Ranking nanobody variants against a helix-turn-helix protein

The target is a helix-turn-helix domain-containing protein from Streptomycetaceae.

Target sequence: MKAARQATVDEVLSSAEVCKQYPLFRNPQALAELRWRGTGPDYIKTHPGRSGRVYYRRSAIERWLDERTVSGGAAA

Starting nanobody, numbered sequentially along the chain: QLQLVESGGGLVQAGGSMRLSCAASGSISGYIMGWHRQAPGKQRELVAAIAHDGTKYDDSVKGRFTISRDNTKNTVYLQMNSLKVEDTAVYYCARFDPDTDDYKYWGQGTQVTVSS

Computed backbone of the complex, before any changes:
Amino acid sequence: MKAARQATVDEVLSSAEVCKQYPLFRNPQALAELRWRGTGPDYIKTHPGRSGRVYYRRSAIERWLDERTVSGGAAA
Amino acid sequence: QLQLVESGGGLVQAGGSMRLSCAASGSISGYIMGWHRQAPGKQRELVAAIAHDGTKYDDSVKGRFTISRDNTKNTVYLQMNSLKVEDTAVYYCARFDPDTDDYKYWGQGTQVTVSS
């Protein structure tokens, strides 16, 4: 059942919601720093400039984590 | 409301040095802070920015300007060395807004004038 729900909904999350669900991101400023460096997850900007807000698709967060995943035992 | 107040500007000879300060009325810890400048007839441009663990500089000031911060004093600094006439501008301190990915809170600015 969880797999079917994940397959049909790709949630759009605010930075605060991302931090709550993915605690490795300490706070929205930490996500902003990743965007600022160009090394963070892909994101949505609802409008250019100060009038737009930043959101993330869950799939973008998961893909970013997958790209950074190190095989078990390699660094132990 | 967060308020930012710049100070330390004035007149300086080319080749000289000057240090700008930006005092914040609230915490700046964990925020990206930036110094921008606007020369006469030009658009405001980012000069330097400081994040939790990194800095960025416009190419025209790299090696000459250094941004720093003291979170316990809620203060950001811009050390400007080897000043050029082209550095003449109003300098603004700003705090980055992580929700809009843009600078939201701005000071009133401090004038820096570099004479030849």

Every structure and outcome described here is a computational prediction rather than a measurement.

What happens when the nanobody takes I to H at position 32 in CDR1, A to Y at 51 in CDR2 and T to D at 100 in CDR3? In silico, the variant greatly underperforms the starting design, which remains our template, the best design so far. There, I32 and A51 rest against the target's E33 and W36, while T100 meets its K45 and G52. The variant cannot be placed reliably, so its contacts are unknown.

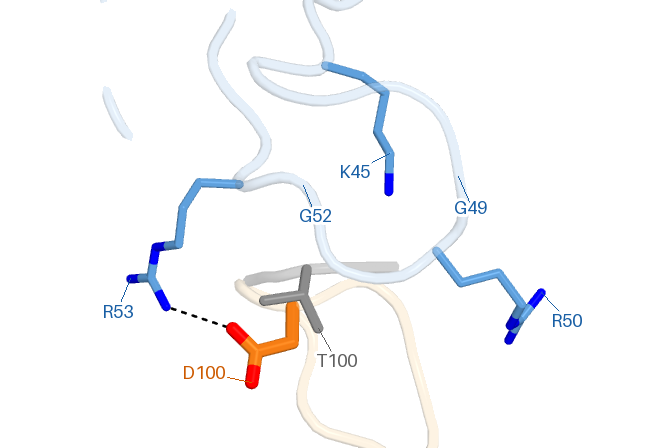
T to D at position 100, with the old side chain gray, the new one orange and target residues, including K45 and G52, blue. The close-ups each come from a single predicted structure, whose polar contacts are dashed; only those that persist from model to model count as bonds in the text.

How does Y to E at position 103 in CDR3 fare? It underperforms the template. The tyrosine has no stable partner, whereas the glutamate forms a salt bridge with target R50, and the binder's T100 gains contact with target R53. These contacts do not explain the decline.

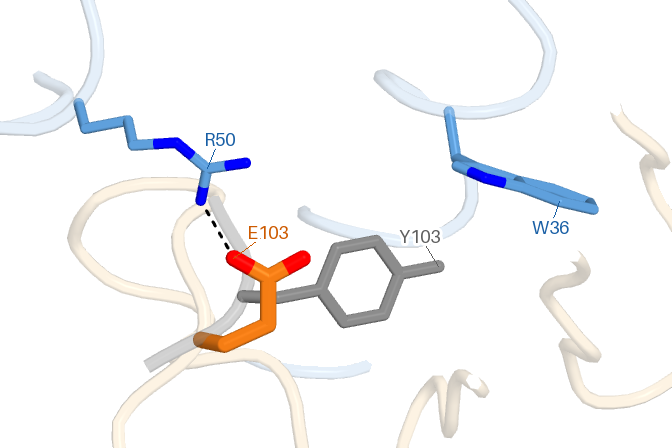
Y to E at position 103, with target W36 and R50.

What about T to Y at position 100 with K to D at 104, both in CDR3? This pair outperforms the template and is carried forward. Y100 keeps the backbone hydrogen bond to target K45, spreads across R50, G52 and R53, and hydrogen-bonds to R53. The binder's D104 only grazes R50, but its D97 gains a salt bridge there. A broad ring and less positive charge plausibly suit this arginine-rich target loop, though this variant cannot separate the two effects.

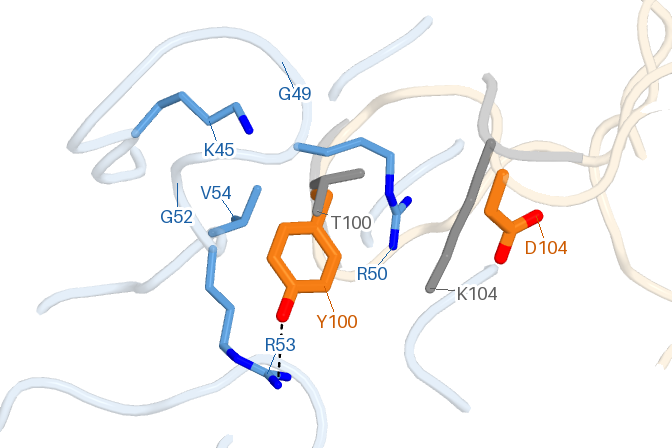
T to Y at position 100 and K to D at 104, with target K45, R50, G52 and R53.

Suppose CDR1 takes G to T at position 30, Y to L at 31 and I to H at 32: what follows? The variant underperforms. Position 30 stays marginal, and L31 only brushes target Q29, where tyrosine sat snugly. H32 hydrogen-bonds to target Q29 and E33 but gives up isoleucine's contact with W36. Lost packing may outweigh the polar gains, which include a salt bridge from binder D104 to target R50.

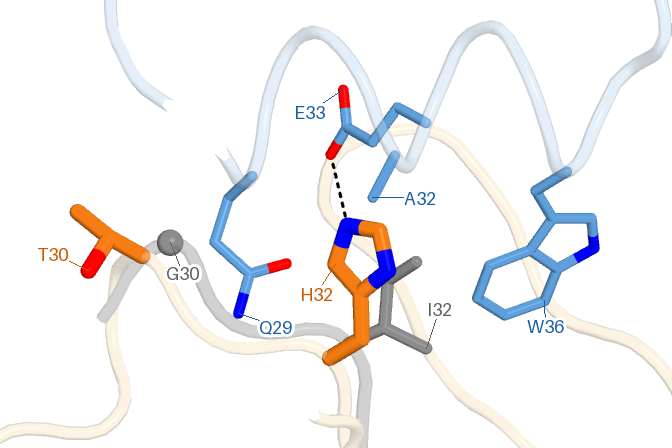
I to H at position 32 and G to T at 30, with target Q29, A32, E33 and W36.

Where do Y to T at position 31, K to F at 56 in CDR2 and Y to W at 100 leave the design? It underperforms by a wide margin. The mutations replace side chains lying against the target's Q29, W36 and arginine-rich loop, respectively. Phenylalanine cannot reproduce lysine's hydrogen bond to the W36 backbone, but without a trustworthy model of the complex, that is only one candidate cause.

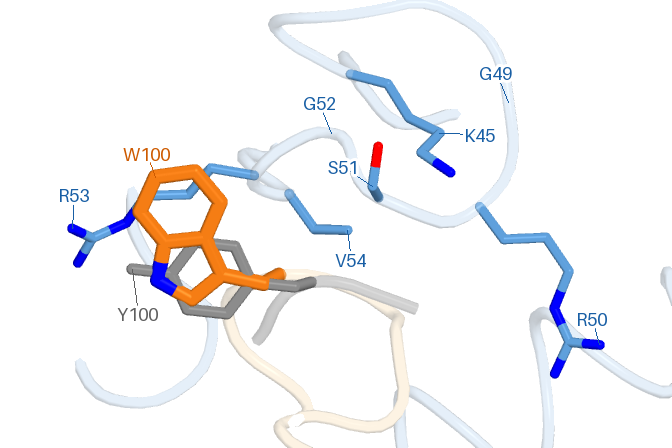
Y to W at position 100, with target K45, R50, G52 and R53.

And Y to R at position 31, alone? It comes out about level with the template, which keeps its tyrosine. Both side chains lean on target Q29, suggesting that arginine's long stem can stand in for the ring.

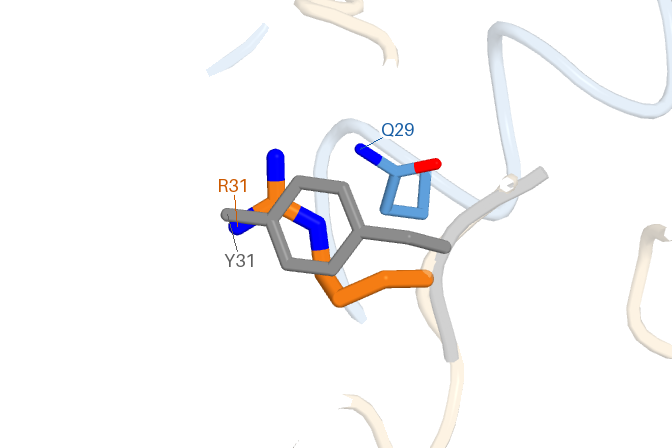
Y to R at position 31, with target Q29.

What does I to R at position 32 do? This variant outperforms the template and replaces it. Arginine preserves contact with target W36 and trades isoleucine's contacts with Q29 and E33 for a hydrogen bond to the backbone of target A32. Elsewhere a few contacts lapse, while the binder's D97 and D104 settle against target R50, with D104 forming a salt bridge. The benefit may therefore be partly indirect.

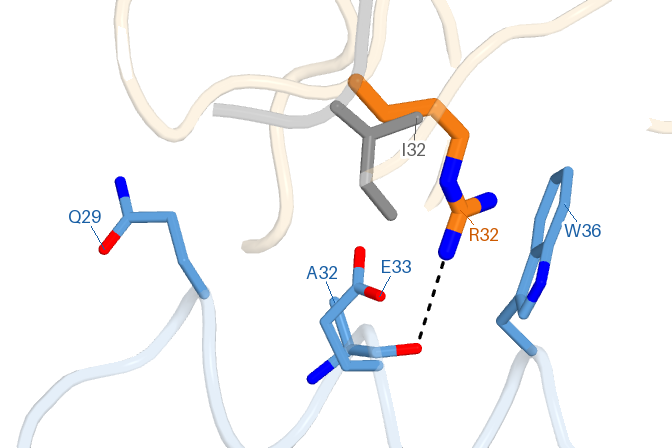
I to R at position 32, with target Q29, A32, E33 and W36.

What if Y goes back to T at position 100? The reversal underperforms, so tyrosine stays. Threonine holds the backbone bond to target K45 and still touches R50, but loses G52 and R53. The binder's D97 and D104 also lose contacts with R50. This single mutation isolates tyrosine's value, which probably comes from covering the target loop and supporting neighboring interactions.

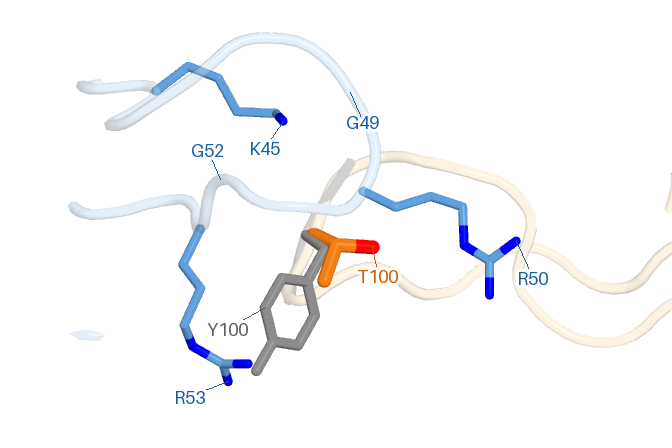
Y to T at position 100, with target K45, R50, G52 and R53.

How would you rank R to L at position 32, A to Y at 49 in CDR2 and K to S at 56? Together they underperform heavily. L32 and Y49 still meet target W36, but S56 loses lysine's packing and hydrogen bond there, and the binder's A51 leaves W36 too. Its D104 also parts from target R50. New contacts elsewhere apparently cannot make up for these losses.

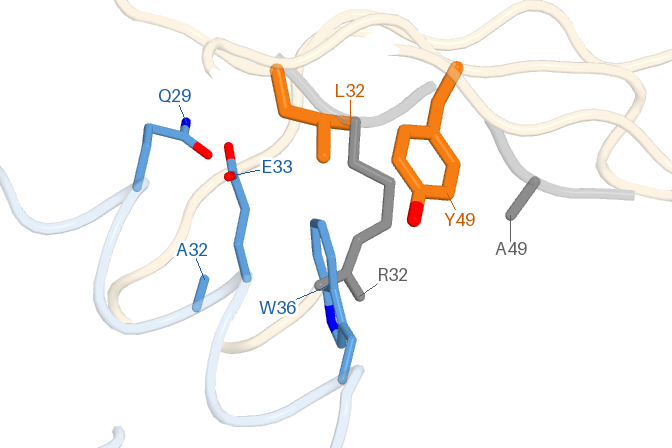
R to L at position 32 and A to Y at 49, with target Q29, A32, E33 and W36.

What comes of F to Y at position 96 with D to S at 97, in CDR3? The result is far below the template. Y96 hydrogen-bonds to target R35, which phenylalanine scarcely reaches. However, S97 lets go of target R50, and the salt bridges to it from both positions 97 and 104 disappear. That lost charge pairing seems the likelier cause.

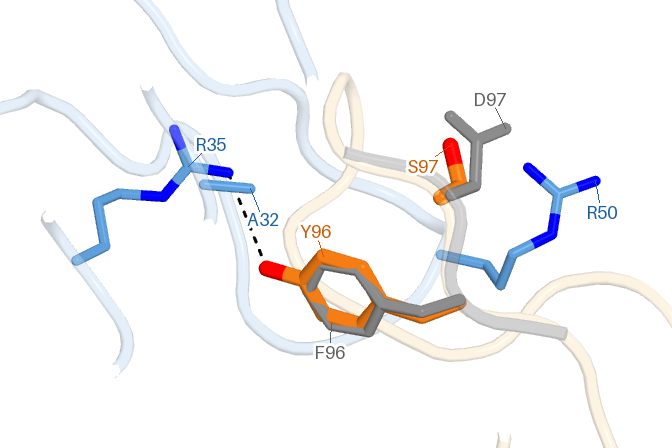
F to Y at position 96 and D to S at 97, with target A32, R35 and R50.

How does CDR3 respond to D to W at position 99, D to Q at 102 and D to E at 104? The variant underperforms severely, and no dependable arrangement on the target emerges. In the template, D99 pairs with target R53, while D102 and D104 engage R50. Removing two negative charges beside these arginines may be costly, as may tryptophan's bulk.

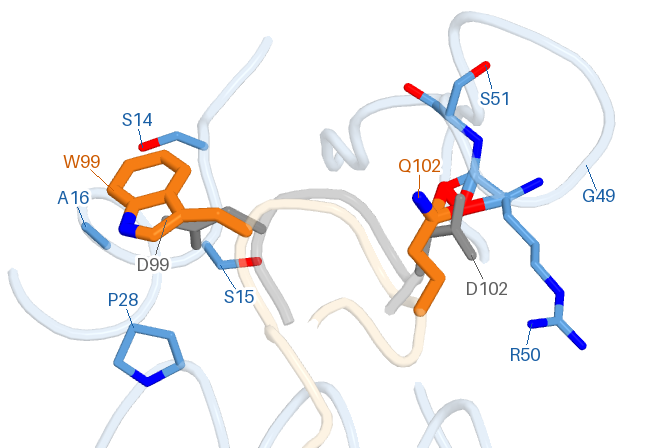
D to W at position 99 and D to Q at 102, with target S15, P28, G49 and R50.

What would you expect from D to N at position 53 in CDR2, K to R at 56 and D to L at 99? This combination greatly underperforms. Position 53 shifts its backbone bond from target E33 to R37, and R56 reproduces lysine's contacts with W36. L99 keeps the backbone pairing with target V54 and touches P28, but forfeits the salt bridge to R53, a plausible contributor to the drop.

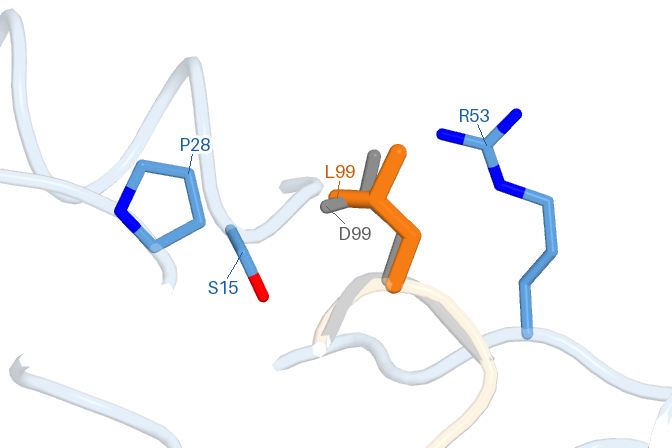
D to L at position 99, with target S15, P28 and R53.

What if the negative charge moves one place, through D to N at position 99 and Y to E at 100? The design falls far behind the template, and its placement becomes uncertain. Asparagine cannot form D99's salt bridge to target R53, and glutamate lacks the ring that covers the target loop. Preserving net charge is evidently not enough.

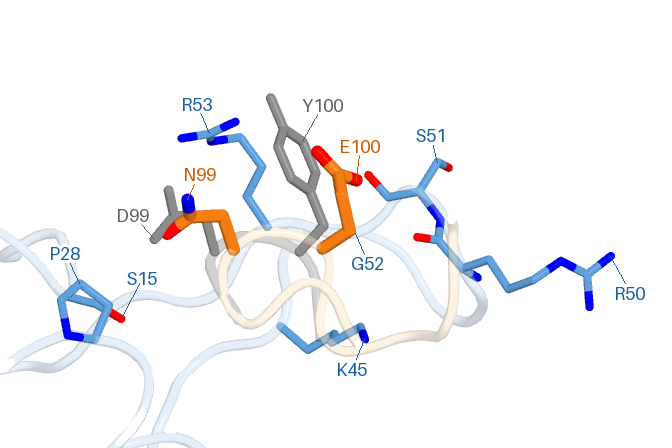
D to N at position 99 and Y to E at 100, with target K45, R50, G52 and R53.

How about D to G at position 101 in CDR3? On its own, this mutation underperforms drastically, leaving no reliable model of the complex. D101 forms a salt bridge with target R35 and lies against V54. Glycine removes that side chain and may loosen the loop, so the aspartate looks like an anchor.

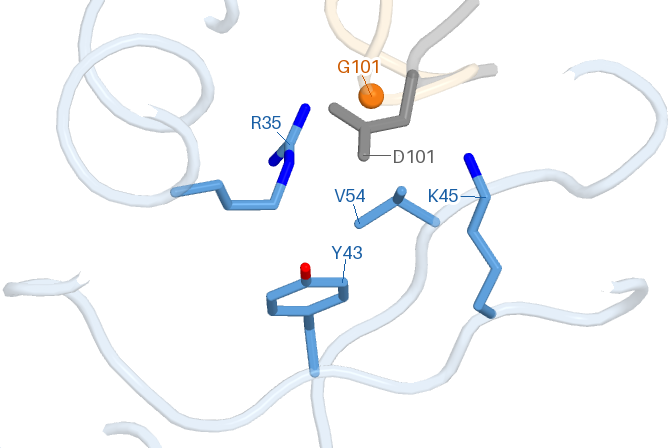
D to G at position 101, with target R35, Y43, K45 and V54.

What is the effect of A to L at position 49, D to H at 53 and D to Y at 97? The variant underperforms by a long way. L49 still meets target W36, and H53 replaces a like-charge encounter with target E33 by a hydrogen bond. Yet Y97 loses the salt bridge to R50, and the binder's K56 and Y100 lose hydrogen bonds to target W36 and R53. These losses may swamp any local relief.

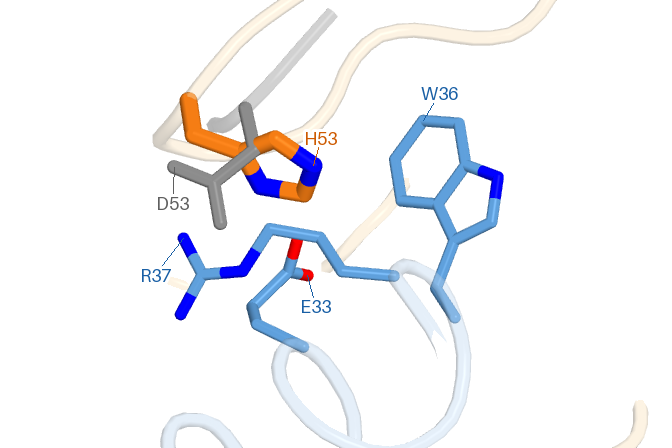
D to H at position 53, with target E33, W36 and R37.

How do R to I at position 32, A to E at 49 and D to E at 102 compare with the template? They outperform it, and all are kept. I32 gives up the bond to target A32 but stays against W36, where E49 adds a hydrogen bond to the existing packing. E102 moves its hydrogen bond from the backbone of target R50 to that of G49. Glutamate may suit the tryptophan's ring NH, but no mutation can take sole credit.

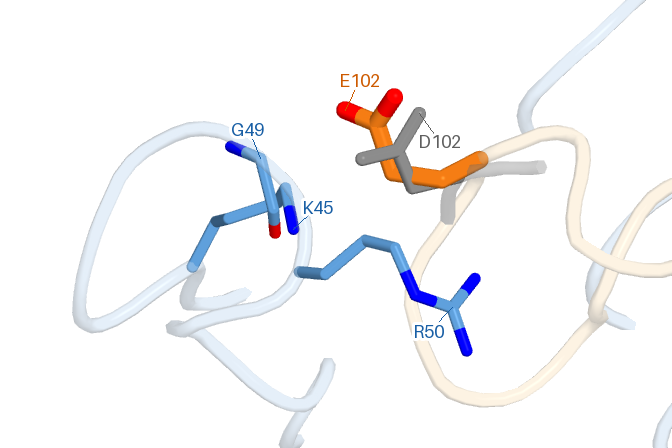
D to E at position 102, with target K45, G49 and R50.

This variant is the best overall and far outperforms the start in silico, differing from it by E49, Y100, E102 and D104.

Its sequence: QLQLVESGGGLVQAGGSMRLSCAASGSISGYIMGWHRQAPGKQRELVAEIAHDGTKYDDSVKGRFTISRDNTKNTVYLQMNSLKVEDTAVYYCARFDPDYDEYDYWGQGTQVTVSS

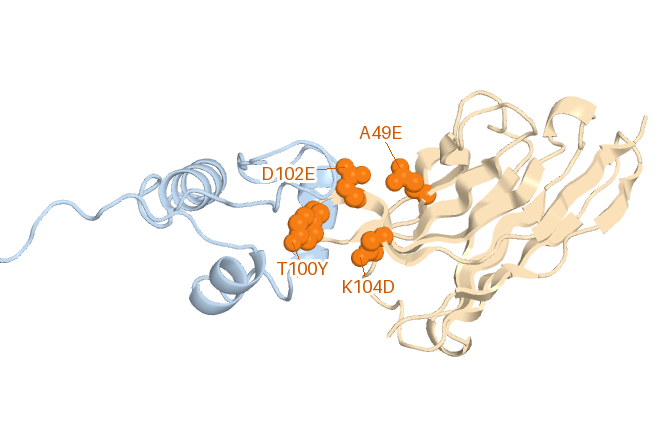
The final complex, with the target pale blue, the binder pale orange and side chains that differ from the start as orange spheres.

So what does this target want? The predictions favor an acidic CDR3 facing its arginines: D101 for target R35, D99 for R53, and D97, E102 and D104 around R50, with tyrosine at 100 covering the target loop. Single mutations support D101 and Y100, while the evidence for the others comes from combinations. Placement matters, since an added glutamate at 103 underperforms.

Around target W36, the predictions favor isoleucine or arginine at binder position 32, glutamate at 49, alanine at 51 and lysine at 56, with tyrosine or arginine at 31 against target Q29. They argue against shrinking positions 100 or 101 and, less certainly because these mutations come in groups, against neutralizing 97 or 99, histidine at 32, and bulky hydrophobic side chains at 49 or 51.